# A minibinder against H/ACA ribonucleoprotein complex subunit 2

## The starting pose

We began with an 84-residue minibinder that lay with its second helix against the target, H/ACA ribonucleoprotein complex subunit 2 from seed plants. Every structure and outcome that follows was predicted on a computer, and none was measured.

The target sequence: MGSDSEVEKSHQKEKEKKKMQALAPIAKPLAGKKLCKRTLKLVRRAAEHKCLKRGVKEVVKSIRRGQKGVCVIAGNISPIDVITHVPILCEEAEIPYVYVPSKEDLANAGATKRPTCCVLVMTKPAKGELSPEELEKLKSDYDQVKTEVSELASTLF

The starting design: GEEEIDRKIEEIREYAKEMYDIVGALPSRREKILKIAEMYIELLRKMRKVRELAGPPSKKIASLRELGKASKKELVRRIKAANQ

Structure prediction before any mutation:
Amino acid sequence: MGSDSEVEKSHQKEKEKKKMQALAPIAKPLAGKKLCKRTLKLVRRAAEHKCLKRGVKEVVKSIRRGQKGVCVIAGNISPIDVITHVPILCEEAEIPYVYVPSKEDLANAGATKRPTCCVLVMTKPAKGELSPEELEKLKSDYDQVKTEVSELASTLF
Amino acid sequence: GEEEIDRKIEEIREYAKEMYDIVGALPSRREKILKIAEMYIELLRKMRKVRELAGPPSKKIASLRELGKASKKELVRRIKAANQ
């Protein structure tokens, strides 16, 4: 009688290996497991408070207009012109950015059915205001991720 | 110091020259575009590190910014040519 826990662990390891094998070579810096969880939690909270831009067009437009934030990019994206444009723009604008392995995870965190290859996380919504408590929670998650992303980037290059 | 900054600037110029040779030798459009993007991102990171070491703006830093603009323009030109 085999252990269902052992089978589930083996299945999870194979799923993770396939995600890493699907990553584009340009997907650097890549969030490790812990940072990825924190990053996706941040994306989810930003989406709940309308502090999230989704998709290449809106992210690029926002950054070119001077919007600051943390950019999260899916590392398993196929359209080559799409996945090269965003990290170059982020480097030029000095926007911290990080890759997560799966566009599906990113879309789920962003609370959208649409395929989502990148998002920009902000701490100020386009309309309305957050309560002080909502802002503090969002800002705390945001600052933690921003710091970890910046540290990760500095160690990779 | 000043000598370290000068050395890093020269490394950046050599990197920019080599970037075009490497891209030109790659066999496919996808490989060219990916390599162009990777190398240009690394170029931008190298320039930022030099700006951080140098501190205040200078003619040397301004000339690096112009190199970055020229490198981007040439890379975009090569991407367009590869798409034809």
């Amino acid at each position: 009688m085999g252990s269902d826990s052992e089978v589930e662990k083996s299945h999870q390891k194979e799923k993770e290996k396939k995600k890493m094998q699907a990553l584009a070579p340009i997907a650097k810096p890549l969030a490790g497991k812990k940072l990825c969880k924190r990053t996706l939690k941040l994306v989810r909270r930003a989406a709940e408070h309308k502090c999230l831009k989704r998709g290449v067009k809106e992210v690029v437009k926002s950054i070119r207009r001077g919007q600051k934030g943390v950019c999260v990019i899916a590392g398993n994206i196929s359209p080559i012109d799409v996945i090269t444009h965003v990290p170059i723009l982020c480097e030029e604008a000095e926007i911290p950015y990080v890759y997560v392995p799966s566009k599906e995870d990113l879309a789920n965190a962003g609370a959208t059915k649409r395929p989502t290859c990148c998002v920009l996380v902000m701490t100020k919504p386009a309309k309305g205001e957050l309560s002080p408590e909502e802002l503090e929670k969002l800002k705390s998650d945001y600052d933690q991720v921003k710091t970890e992303v910046s540290e990760l980037a500095s160690t990779l290059f | 110091g000043e000598e370290e900054i000068d050395r890093k600037i020269e490394e950046i110029r050599e990197y920019a020259k080599e970037m075009y040779d490497i891209v030109g030798a790659l066999p496919s459009r996808r490989e060219k575009i990916l390599k162009i993007a990777e190398m240009y991102i690394e170029l931008l990171r190298k320039m930022r590190k030099v700006r951080e070491l140098a501190g205040p703006p200078s003619k040397k830093i301004a000339s690096l910014r112009e190199l970055g603009k020229a490198s981007k323009k040439e890379l975009v030109r090569r991407i367009k040519a590869a798409n034809q």

At one end of that helix, the binder's I33 and L34 rested on the target's I80, and its R30 hydrogen-bonded to the backbone of the target's S78. In the middle, the binder's A37, Y40 and I41 covered a largely nonpolar patch formed by the target's I26, T84, P87 and I88.

The far end was charged. The binder's R45 and R48 formed salt bridges with the target's E91, R51 with the target's E94, and K72, from the third helix, with the target's E92. The binder's E42, R45 and K49 also reached F157, the last residue of the target chain.

Each step made mutations in the working design, meaning the best binder so far, and was judged against it.

## Around the target's E91 and F157

The first step changed R to G at position 45, and this variant was predicted to be less able to bind the target. The arginine had paired with the target's E91, lain against F157 and hydrogen-bonded to Y97. With glycine, the binder could not be placed with confidence. Glycine has no side chain to offer and tends to loosen a helix, so either effect may have contributed. We kept R45.

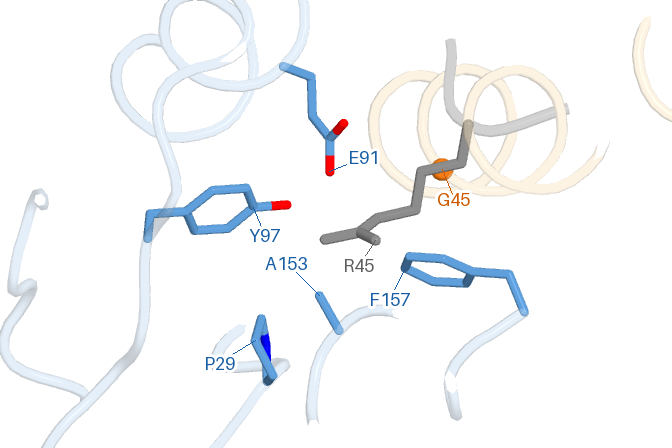
R to G at position 45 is shown near the target's E91, Y97 and F157, with the old side chain in gray, the new residue in orange and the target's residues in blue. Dashes in these pictures mark polar contacts in a single prediction; the text goes by what most predictions agree on, which may be fewer bonds.

Next came E to Q at position 42, and the modelled interaction was essentially unaffected. The glutamate had rested against the target's F157, while the glutamine, similar in shape but uncharged, found no lasting partner. Apparently neither the charge nor that contact counted for much, and the working design stayed as it was.

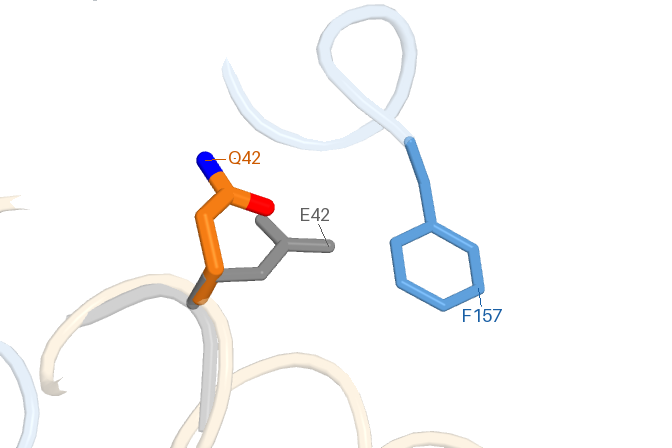
E to Q at position 42 is shown beside the target's F157.

## Along the second helix

With I to F at position 36, the predicted interaction was strengthened. Neither side chain touched the target consistently. Elsewhere, the binder's I41 gained contact with the target's F157, while L44 lost the target's E91, R45 its hydrogen bond to Y97, and R51 its salt bridge to E94. The larger ring may have adjusted how the helix sat, but these contacts do not account for the gain. F36 was carried forward.

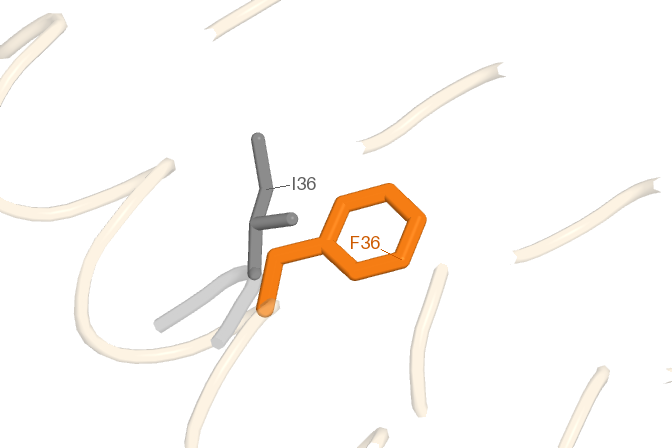
I to F at position 36 is shown with no target residue near enough to draw.

The following step made two mutations, I to V at position 33 and I to V at position 41, which rendered the binder less sticky toward the target in the prediction. Each took away a single carbon. V33 no longer reached the target's I80, and V41 kept the target's P87 and I88 but gave up I26, E91 and F157.

The pose shifted too. Among other changes, the binder's R30 traded the target's S78 for D81, and its E38 lost a salt bridge to the target's K28. Thinner nonpolar packing was a plausible cause, though we could not divide the blame between the valines. Both isoleucines stayed.

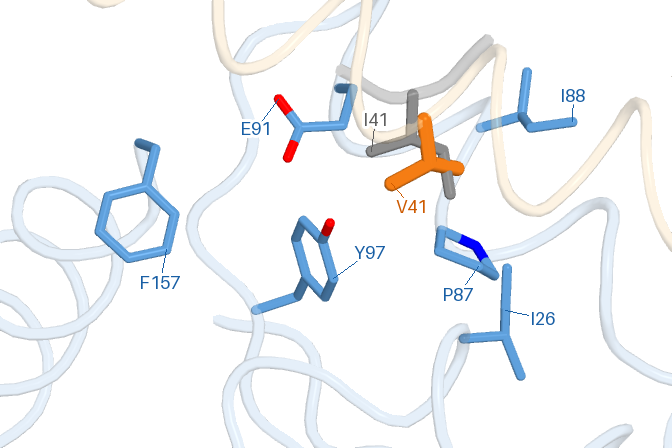
I to V at position 41 is shown among the target's I26, P87, I88, E91 and F157.

According to the structural model, L to Q at position 34 left binding about where it was. The leucine had covered the target's I80 and I83, and the glutamine leaned on the target's P25 instead. The binder's R30, I33 and E38 lost contacts, while L44, R45 and R51 recovered theirs at the other end. Those changes may have offset one another, leaving room for a polar residue here. The mutation was not adopted.

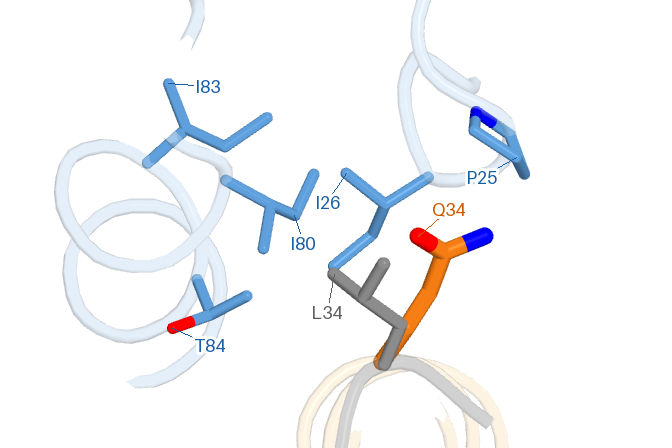
L to Q at position 34 is shown near the target's P25, I80 and I83.

We then had L to E at position 44 together with L to I at position 75, a pair expected to make the binder far less potent. L44 had only grazed the target's I88, E91 and E92, and L75, in the third helix, had only brushed I88. The variant had no reliable placement on the target.

A glutamate beside the target's E91 and E92 would probably be repelled. Yet the leucines may also have supported the binder's own fold, and neither mutation was tried alone. Both were discarded.

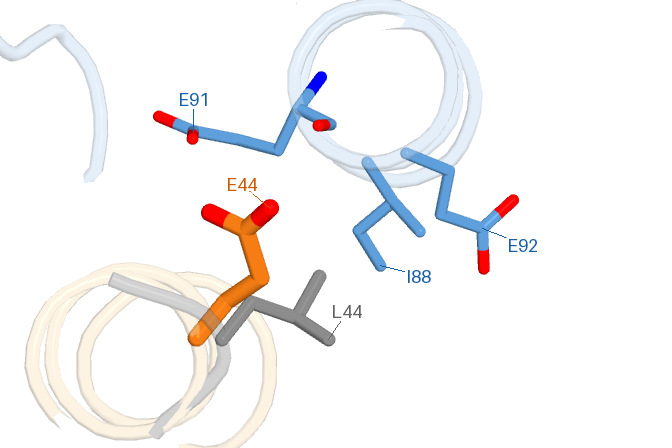
L to E at position 44 is shown near the target's I88, E91 and E92, with the variant laid onto the earlier design's pose.

## The edges of the interface

The variant with K to W at position 49 was predicted to be about as able to bind as the working design. The lysine had made only slight contact with the target's F157, and the tryptophan settled against it, as aromatic rings often do. The binder's R45 regained its hydrogen bond to the target's Y97, but I41 lost F157. One contact with that ring seemed to have been exchanged for another, and K49 remained.

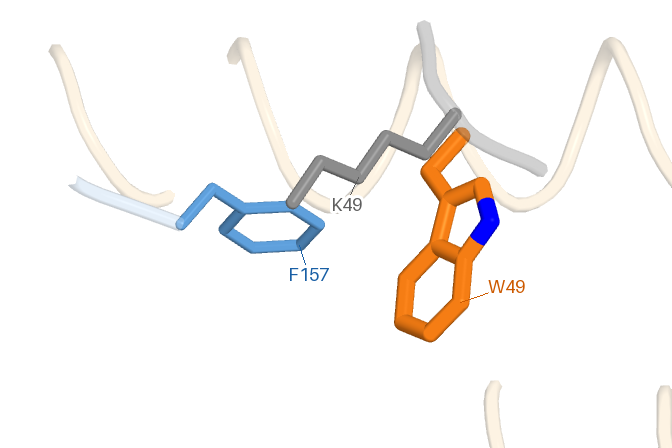
K to W at position 49 is shown beside the target's F157.

The next step combined R to K at position 29 with V to E at position 76, and the computed interaction benefited. Neither position, in the second and third helices respectively, had a lasting contact with the target before or after. The interface therefore offered no explanation, and neither mutation could claim the credit alone. Both joined the working design.

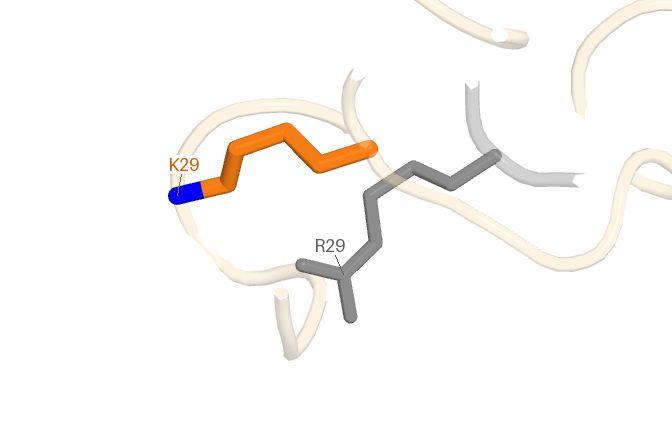
R to K at position 29 is shown with no target residue close enough to draw.

With R to L at position 30 and E to D at position 42, the predicted interaction was weakened. R30 had by now been lying against the target's D81, and the leucine turned to the target's I80. Where E42 had skimmed the target's F157, the shorter aspartate pressed against it and formed a salt bridge with the target's K28. Meanwhile the binder's K49 lost a hydrogen bond to the backbone of F157.

Removing a positive charge from beside D81 may have outweighed the new contacts, although the pairing left that open. Neither mutation was kept.

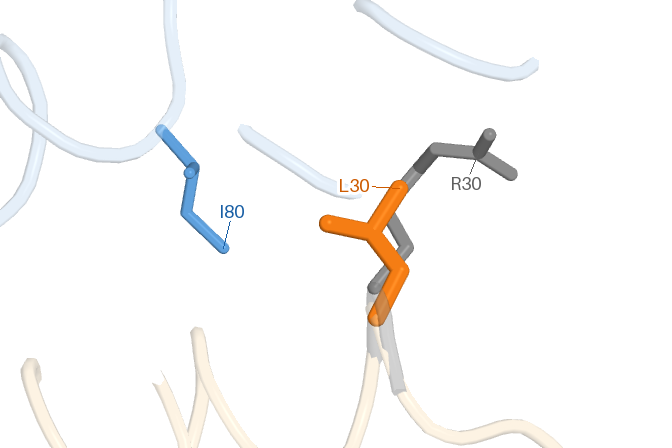
R to L at position 30 is shown beside the target's I80, with the old binder laid onto the new pose.

## The target's I88 and its neighbors

F to M at position 36, made together with I to V at position 41, rendered the binder far less sticky in the model. In the current working design, F36 did rest on the target's I88, and the methionine scarcely reached it. V41 held on to the target's P87, I88 and E91 but lost F157, which the binder's K49 now lay against.

Both replacements were nonpolar but smaller, suggesting that this patch needed to be filled as well as covered with nonpolar groups. Their separate effects were unknown, and we retained F36 and I41.

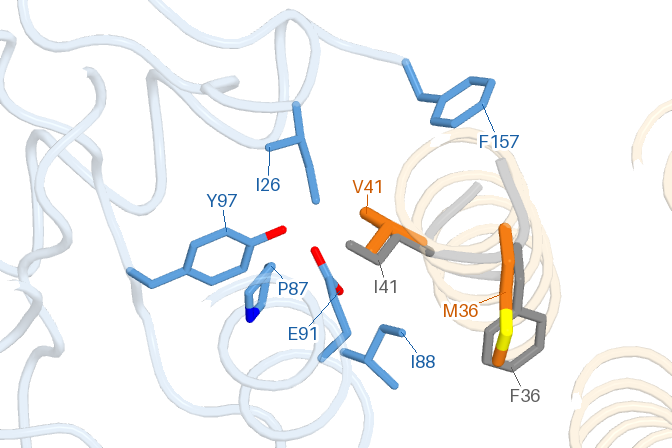
I to V at position 41 and F to M at position 36 are shown with the target's P87, I88, E91 and F157.

According to the model, I to D at position 41 sharply decreased binding. The isoleucine had nestled among the target's P87, I88, E91 and F157, and with aspartate no dependable pose emerged. A short, charged side chain would lose that packing, shed its water in a nonpolar pocket and face the like charge of E91. Together with the valine variants, this pointed to a need for a full-sized hydrophobic residue. I41 stayed.

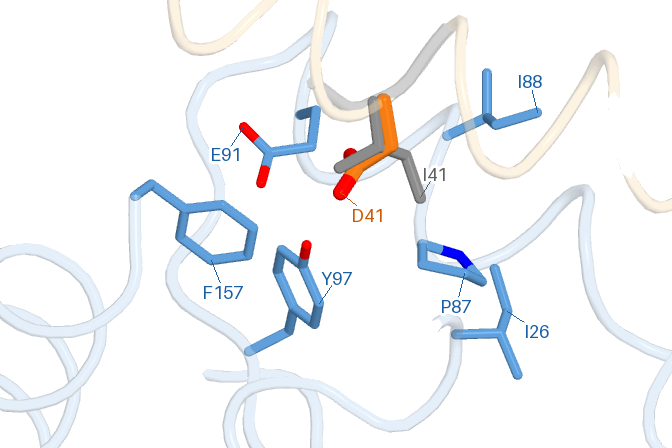
I to D at position 41 is shown among the target's P87, I88, E91 and F157, with the variant laid onto the earlier design's pose.

## Around the target's D81 and T84

R to I at position 30 was expected to make the binder less potent than the working design. Like the earlier leucine, the isoleucine left the target's D81 for I80, and again the binder's K49 lost its hydrogen bond to the target's F157. This time the mutation stood alone, which strengthened the inference that a long, positive side chain suited the acidic D81 better than a nonpolar one did. We kept R30.

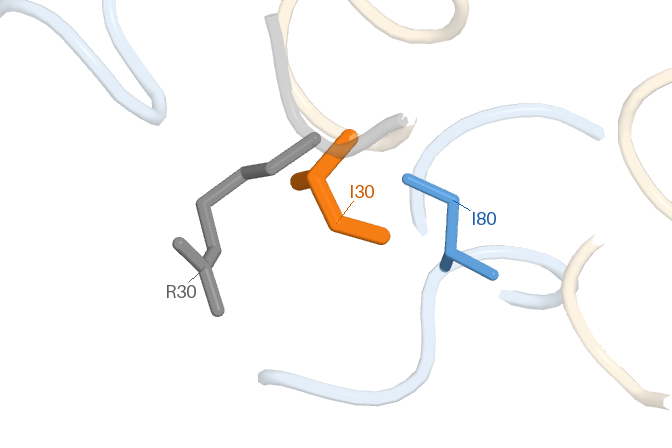
R to I at position 30 is shown beside the target's I80, with the old binder laid onto the new pose.

The variant with A to I at position 37 was predicted to be much less able to bind. The alanine had sat against the target's T84, and the isoleucine touched I26 as well. Farther along, however, the binder's R48 and K49 lost their hydrogen bonds to the backbones of the target's E91 and F157. The branched side chain may have acted as a wedge where the helix needed to lie close. A37 was retained.

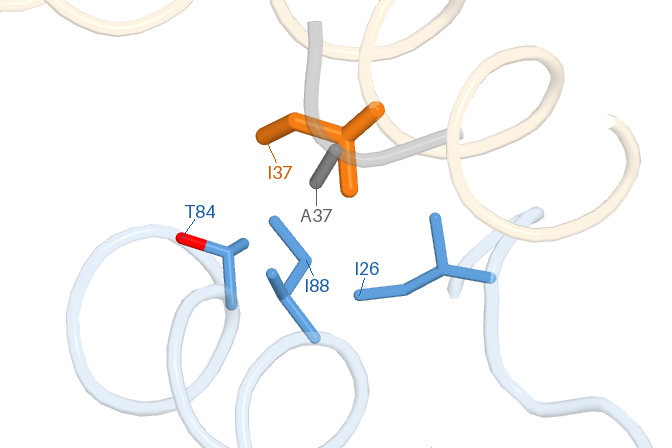
A to I at position 37 is shown near the target's I26, T84 and I88.

## Beside the target's F157

With E to I at position 42, the modelled interaction benefited. Both side chains only brushed the target's F157, and the new contact lay some way off, between the binder's I33 and the target's D81. Since glutamine had earlier made little difference, simply removing the charge was an unlikely explanation. A nonpolar neighbor may have suited F157 better, but the contacts did not settle the matter. I42 was carried forward.

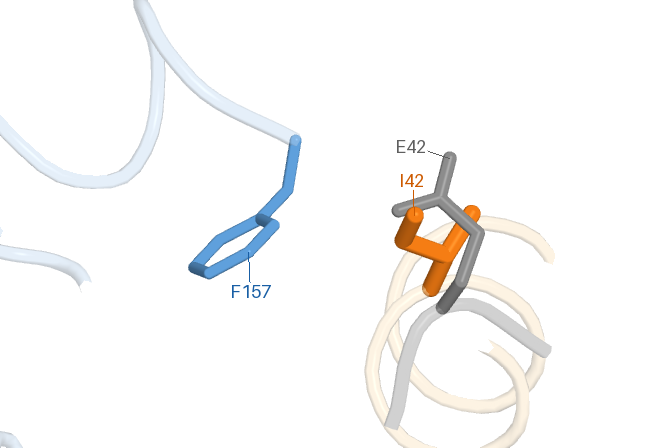
E to I at position 42 is shown beside the target's F157.

With K to Y at position 49, the predicted interaction was weakened. The lysine had been hydrogen-bonding to the backbone of the target's F157, whereas the tyrosine found no stable contact. The binder's I41 also lost F157, as it had with tryptophan. Tryptophan had at least made its own contact with that ring, which may be why it broke even and tyrosine did not. K49 stayed.

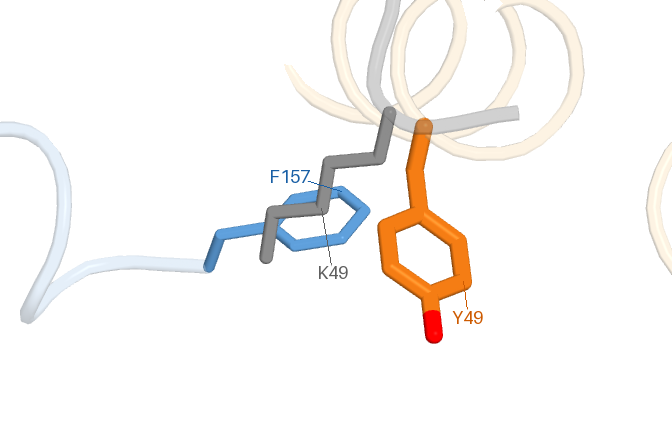
K to Y at position 49 is shown beside the target's F157.

## What this target wants

The best design overall carried R to K at position 29, I to F at position 36, E to I at position 42 and V to E at position 76. It was predicted to bind far better than the starting design, with a confidently modelled interface.

The final design: GEEEIDRKIEEIREYAKEMYDIVGALPSKREKILKFAEMYIILLRKMRKVRELAGPPSKKIASLRELGKASKKELERRIKAANQ

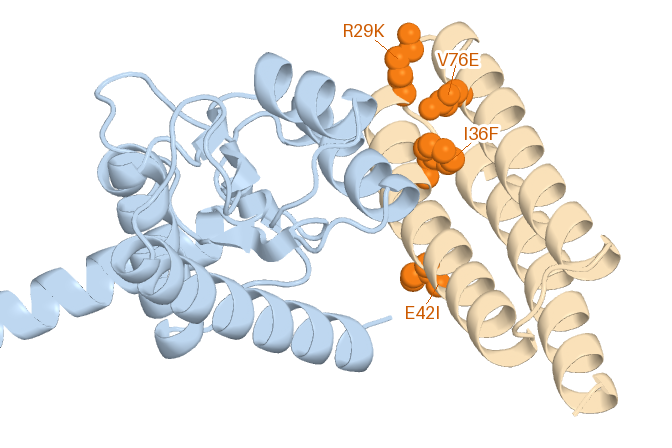
The whole final complex is shown with the target in pale blue, the binder in pale orange and the side chains that differ from the start as orange spheres.

The predictions favored a helix with a closely fitted nonpolar center. That meant a full-sized isoleucine at binder position 41, against the target's P87, I88, E91 and F157, and aromatic rings at 36 and 40, against the target's I88. It also meant a small alanine at 37, over the target's I26 and T84. The binder's I33 and L44 extended this surface, and isoleucine was preferred at 42, while position 34 tolerated glutamine.

Around that center, the predictions favored positive side chains facing the target's acids. The binder's R30 paired with the target's D81, R45 and R48 with E91, R51 with E94 and K72 with E92, while K49 held the backbone of F157. Of those basic residues, only R30, R45 and K49 were probed by mutation.

The predictions argued against aspartate at binder position 41, isoleucine at 37, glycine at 45, a nonpolar residue at 30 and tyrosine at 49. Less certainly, because those mutations came in pairs, they also argued against smaller side chains at 33, 36 and 41, and against an acid at 44, next to the target's own glutamates.